The target is the assimilatory nitrite reductase [NAD(P)H] small subunit from bacteria.

Target sequence: MSKALRSKTRLFRVAKVDEIKPGHRKVVNIEGREVAVVNLNGRFYAMDNRCPHAGFPLTYAPIYKGMIICPNHGWMFSAETGECKTNPSCRLKTYKVLTNGKYIKVEL

Starting nanobody, numbered sequentially rather than by an antibody scheme: QVQLVESGGGSVQAGGSLRLSCAASGNTSNTLIMGWFRQGPGKEREGVASIVISHGVAYYTDSVKGRFTISQDNAKNTIYLQMNSLKPEDTAMYFCAGVAIEDDSDDPDGIYKYWGRGTQVTVSS

Predicted starting complex, target first:
């Protein structure tokens, strides 16, 4: 009987590609963590669905030119990198997204 | 440029109600978010309620949930804050704020935040 170490990387299927139209998003719960998956011009990005400063939900936060705008204080985060333009010491956690053209998977 | 004008503030006894209005003028077609902030005596300004214009979805700070309702009338470019069951701790200067896109190719960000001048709400015990 053998034990093999499992990879620390875990992939979660979160949606079909066509479920998330360009400019739209889906919020999923992965092991108790809210993750937003966003379609920006045919590319998918995944990030924490909570603003890192105050925990405010980003579910309906507007997105403009790749920036997610928190409705509470107007903080702006890059959807690609998570960098906060408004406060560079703050970052929104992002996750790697993988797709085979039919399904979207998020790596935790 | 968007200008915001608040109205509806005043004095009321605890348990009473007030309705604040915030009229937006100028090019409002690019407004993404509008909301209400407040600053009480000796306190920092805090968010109260906001609404995402395209979806009509409202957000509230915990201390006002169930008592305050934000709403919009897009035909009038106006948002409202219905404040019920008012408490002395709701006493503050209330500010309307908005976040909008300025479609100007010379501005690298193209996102602007606008504030009104505020309207005073005083709740006596």
């Amino acid at each position: 009987m053998s034990k093999a170490l499992r990879s620390k990387t875990r992939l979660f299927r979160v949606a079909k590609v066509d479920e998330i139209k360009p400019g739209h998003r889906k919020v999923v719960n992965i092991e108790g963590r809210e993750v937003a998956v966003v379609n920006l011009n045919g590319r998918f990005y995944a990030m924490d669905n909570r603003c890192p400063h105050a925990g405010f939900p980003l579910t309906y936060a507007p997105i403009y030119k790749g920036m997610i705008i928190c409705p509470n204080h107007g903080w702006m985060f890059s959807a690609e990198t998570g960098e906060c333009k408004t406060n560079p010491s703050c970052r929104l956690k992002t996750y790697k997204v993988l797709t085979n053209g039919k399904y979207i998977k998020v790596e935790l | 440029q968007v200008q915001l004008v608040e109205s509806g503030g005043g004095s009321v006894q605890a348990g009473g109600s007030l309705r604040l209005s915030c009229a937006a003028s100028g090019n409002t077609s690019n407004t993404l978010i509008m909301g209400w902030f407040r600053q009480g005596p000796g306190k920092e300004r805090e968010g109260v309620a906001s609404i995402v214009i395209s979806h009509g979805v409202a957000y509230y700070t915990d201390s006002v949930k169930g008592r305050f309702t934000i709403s919009q009338d897009n035909a009038k470019n106006t948002i409202y804050l219905q404040m019920n069951s008012l408490k002395p701790e709701d006493t503050a200067m209330y500010f309307c704020a908005g976040v909008a896109i300025e479609d100007d190719s010379d501005d690298p960000d193209g996102i602007y935040k606008y504030w009104g001048r505020g309207t005073q709400v005083t709740v006596s015990s």

All structures and binding outcomes here are computed predictions, and none has been measured in an experiment.

Round 1 makes S50T, D109I and G110D in the binder, and computed binding goes down. Originally D109 forms a salt bridge with target K85, while S50 and G110 only graze target P71 and Y64, respectively. The variant cannot be placed reliably on the target, so there are no new contacts to explain the loss. The starting nanobody remains the working design.

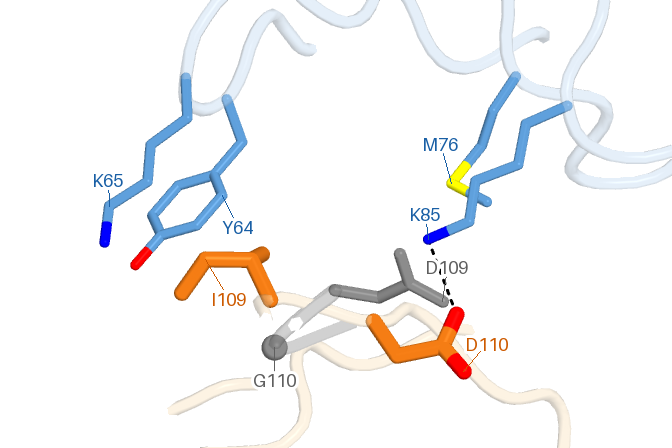
D109I and G110D near target Y64, K65, M76 and K85, with old side chains gray, new ones orange and target residues blue. Throughout, dashed lines are the polar contacts of just the one model drawn; the text counts only contacts that most of the models share.

Round 2 tries H55V, Y59V and D109Y, leaving the modelled interface about as good as before. Position 55 lets go of target Y60, while V59 keeps target F56 and trades P57 and P71 for Y60. Y109 gives up the salt bridge but lies against target K65, M67 and K85. Gains and losses may cancel, and the mutations are not kept.

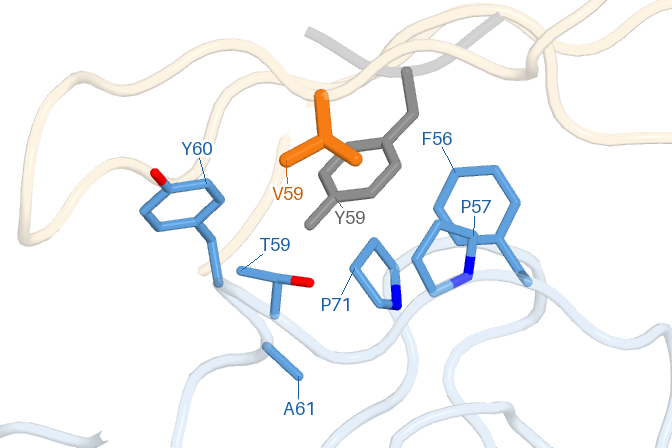
Y59V beside target F56, P57, Y60 and P71.

Round 3 brings S50R, I101G and Y112R, and computed binding goes up sharply. Where serine hardly reached target P71, R50 hydrogen-bonds to its backbone and to target N72, also resting against the latter. G101 gives up most of the contact with target Y64, which binder N30 and L32 now meet, and position 112 has no lasting contact before or after. Arginine's reach and hydrogen-bond donors are the likeliest source of the gain, though the mutation is not tested alone. All three enter the working design.

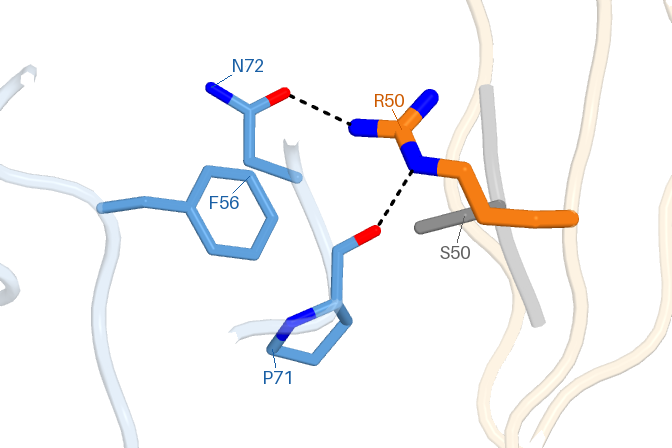
S50R with target F56, P71 and N72.

With A100F, I111V and K113Q in round 4, the modelled interface improves. The smaller V111 stays against target Y64, I69 and M76 and adds a hydrogen bond from its backbone to target K85. Q113 bonds to the backbone of target H73, which K113 had stopped doing, while position 100 stays out of steady contact. Binder N30 also gains a hydrogen bond to target Y64. CDR3 may be seated more closely, but the credit cannot be divided. All three carry forward.

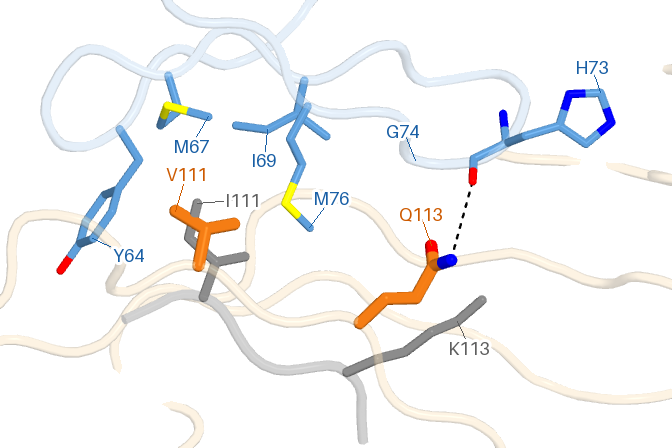
I111V and K113Q among target Y64, I69, H73 and M76.

Round 5 introduces L32E, D104H and R112N, and the modelled interface deteriorates badly. L32 had touched target P62 and Y64, whereas E32 keeps only Y64, and the binder shifts. H104 loses a faint contact with target K65, and N112 gains a hydrogen bond to target K85. A carboxylate on a largely nonpolar patch is a plausible cause. The working design is unchanged.

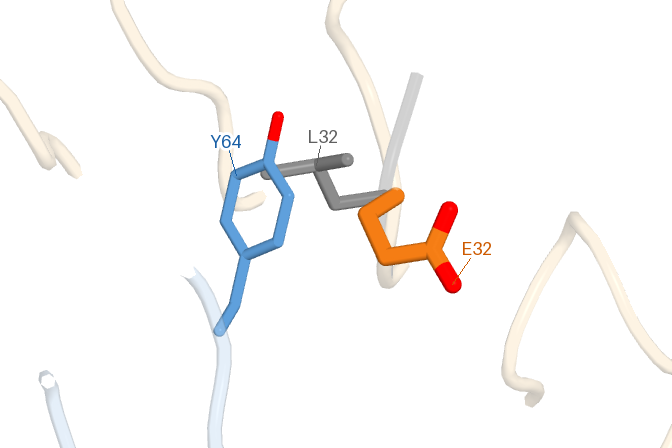
L32E near target Y64, with the old binder laid onto the new pose.

Round 6 tests D103S alone, and computed binding holds about level. The aspartate's hydrogen bond to target Y64 gives way to one from the serine's backbone to target K65. This looks like an even exchange, and D103 stays.

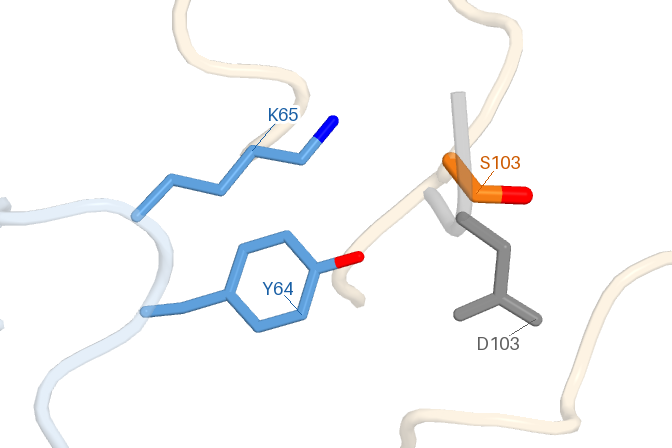
D103S beside target Y64 and K65.

In round 7, H55L sends computed binding up. In the working design the histidine only brushes target Y60, whereas leucine settles against it. A nonpolar side chain probably suits the aromatic ring, provided it is long enough, since the shorter valine of round 2 made no lasting contact. L55 joins the working design.

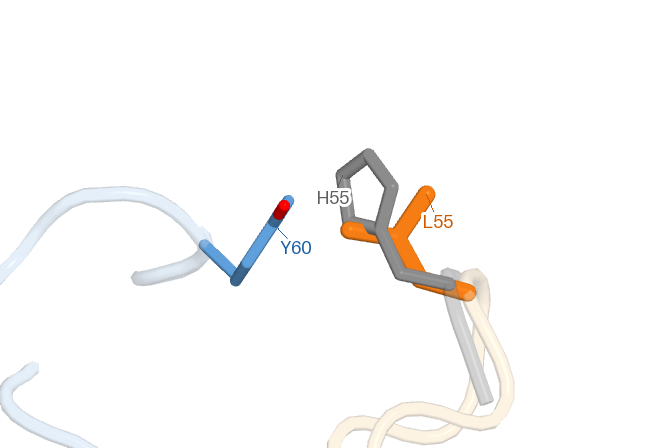
H55L next to target Y60.

Round 8 combines R50Y, E102V and D109T, and computed binding goes down steeply. Y50 lies against target P71 and N72 but makes none of arginine's hydrogen bonds to them. T109 loses the salt bridge to target K85, and position 102 is marginal either way. Round 2 lost that bridge at no net cost, so the missing bonds at 50 are the stronger suspect. Nothing is retained.

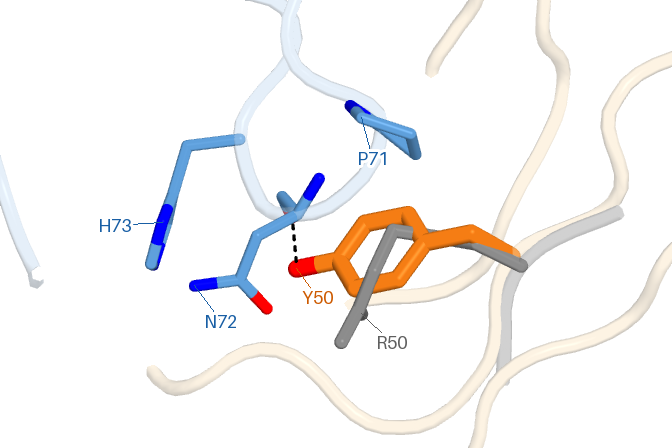
R50Y with target P71, N72 and H73.

Under N30Y, Y59L and G110E in round 9, the modelled interface deteriorates greatly. Y30 still touches target Y64 but lacks asparagine's hydrogen bond, and binder D103 loses its bond to the same residue. L59 keeps tyrosine's partners, target F56 and P71. E110 only skims target K85, whose salt bridge with binder D107 disappears. The damage may lie in these lost polar contacts, and the set is dropped.

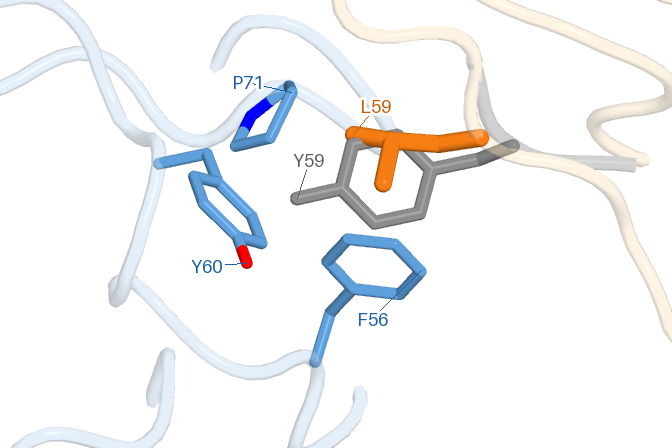
Y59L beside target F56, Y60 and P71.

Round 10 makes I33Y, G110F and Q113N, and computed binding falls a long way. In the working design I33 fits against target P62, I69 and P71, G110 sits at the edge of target Y64, and Q113 bonds to the backbone of target H73. The variant finds no dependable binding position. Crowding by the new rings is possible, but no contacts confirm it, and the mutations are discarded.

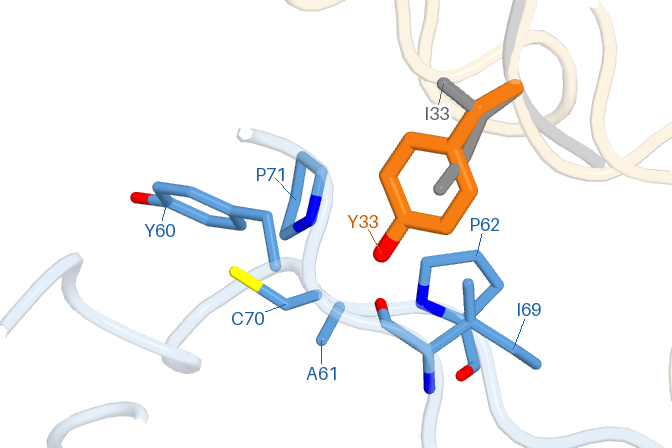
I33Y near target P62, I69 and P71, with the variant laid onto the earlier design's pose.

Round 11 changes only V111Y, and the modelled interface deteriorates severely. Valine nestles among target Y64, M67, I69 and M76, with its backbone bonded to target K85. Tyrosine retains just M76, and the links from binder N30, V99 and D107 weaken or vanish. A site that accepts isoleucine and valine seems too tight for a phenol ring, so V111 stays.

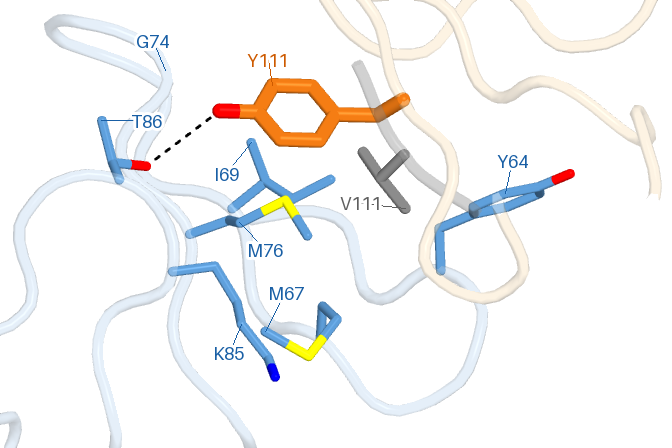
V111Y among target Y64, M67, I69, M76 and K85.

L32F, E102I and G110P follow in round 12, and computed binding goes far down. F32 keeps leucine's partners and adds target I69, while I102 and P110, at previously marginal positions, both engage target K65. However, target K85 loses its salt bridge with binder D107 and its hydrogen bond with the binder's V111 backbone. The local gains do not explain the result; perhaps proline denies CDR3 a shape that glycine allows. The working design stands.

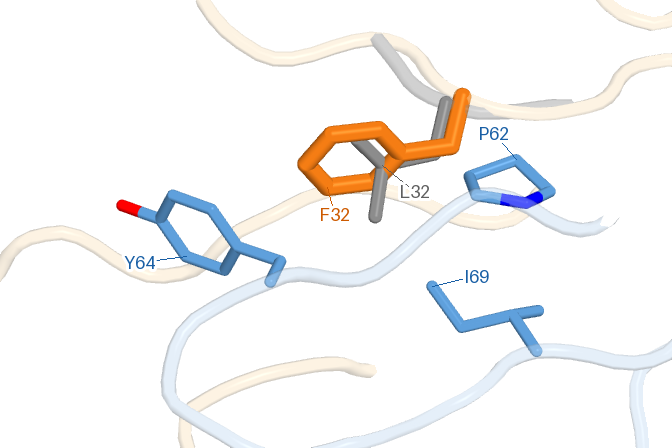
L32F with target P62, Y64 and I69.

Round 13, D109E, makes no appreciable difference to computed binding. Aspartate touches target M67 and forms a salt bridge with target K85. The longer glutamate still lies along K85 but bonds to it through its own backbone instead. This particular bridge appears replaceable, though with nothing gained D109 remains.

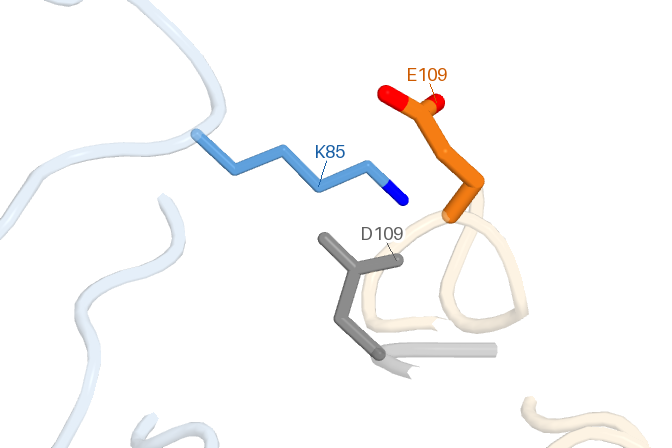
D109E beside target K85, with the old binder laid onto the new pose.

Round 14 applies Y59S, D109S and G110D, and the modelled interface deteriorates. S59 loses target P71 and scarcely reaches target F56. S109 keeps target M67 but not K85, and D110 makes only glancing contacts. Binder R50 and Q113 also lose their hydrogen bonds to the target backbone. Removing the ring at 59 may loosen the support around R50, though the other mutations could contribute. None is kept.

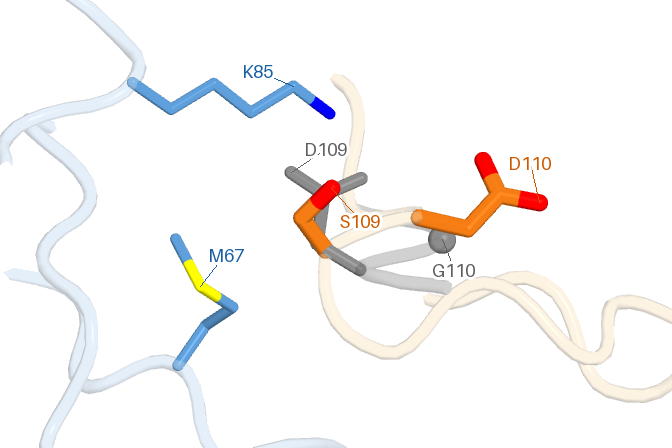
D109S and G110D near target M67 and K85.

In round 15, I33K alone drives computed binding down heavily. Isoleucine had covered target P62, I69 and P71, and with lysine the prediction settles on no trustworthy arrangement. Burying a charge against these nonpolar residues is probably costly. The working design keeps I33.

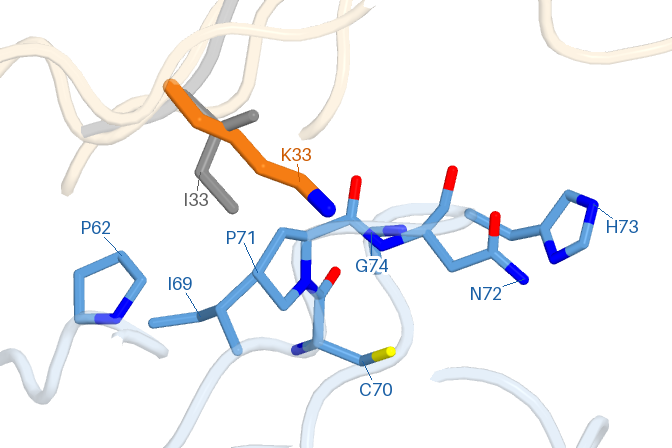
I33K near target P62, I69 and P71, with the variant laid onto the earlier design's pose.

Round 16 tries I33F, and the modelled interface deteriorates drastically. Phenylalanine keeps target P71 and reaches target G74, but leaves P62 and I69. Binder V52 loses target P71, and the hydrogen bond from binder N30 to target Y64 goes too. Being hydrophobic is apparently not enough here, and isoleucine's compact shape seems to matter as well. The mutation is set aside.

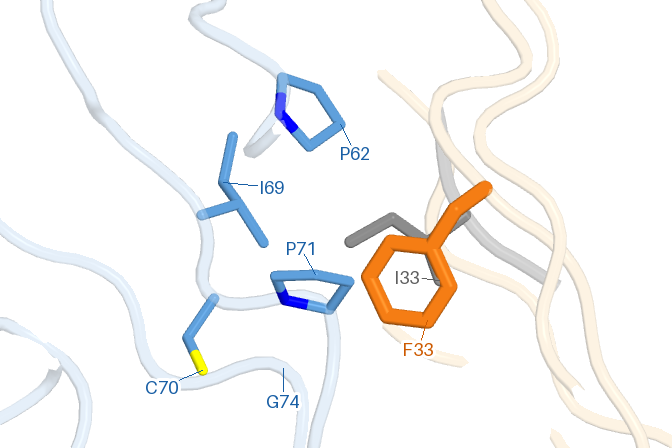
I33F with target P62, I69, P71 and G74.

The best design overall is the working design from round 7, carrying S50R, H55L, A100F, I101G, I111V, Y112R and K113Q. Its interface is modelled with confidence, and its predicted binding is far better than that of the starting nanobody.

Final sequence: QVQLVESGGGSVQAGGSLRLSCAASGNTSNTLIMGWFRQGPGKEREGVARIVISLGVAYYTDSVKGRFTISQDNAKNTIYLQMNSLKPEDTAMYFCAGVFGEDDSDDPDGVRQYWGRGTQVTVSS

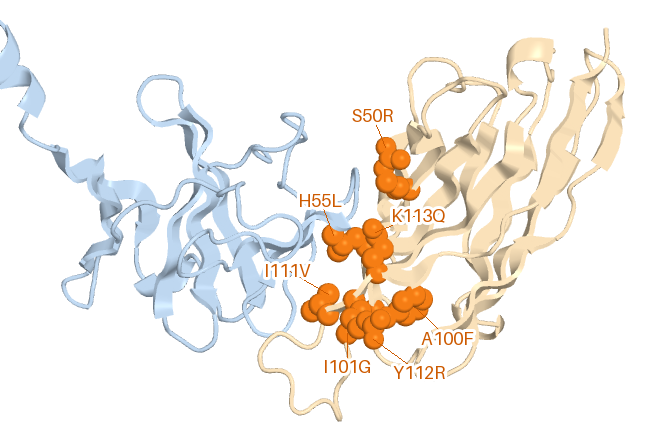
The whole final complex, with the target pale blue, the binder pale orange and the side chains that differ from the start as orange spheres.

Against this target, the predictions favor aliphatic side chains of matching size on the nonpolar surface. The clearest evidence, from single mutations, supports binder I33 against target P62, I69 and P71, binder V111 among target Y64, M67, I69 and M76, and binder L55 on target Y60. Binder L32, V52, V57 and Y59 extend this surface.

They also favor hydrogen-bonding side chains around that core: binder R50 for target P71 and N72, binder N30 for target Y64, and binder Q113 for the backbone of target H73, although these were only ever changed in combination. Acidic binder residues at 107 and 109 pair with target K85, with some latitude at 109, and position 103 accepts serine.

The predictions disfavor an aromatic ring or a lysine at binder position 33 and a tyrosine at 111. Less certainly, they argue against a charge at 32 and against replacing G110, since every variant that did either fared worse, always alongside other mutations.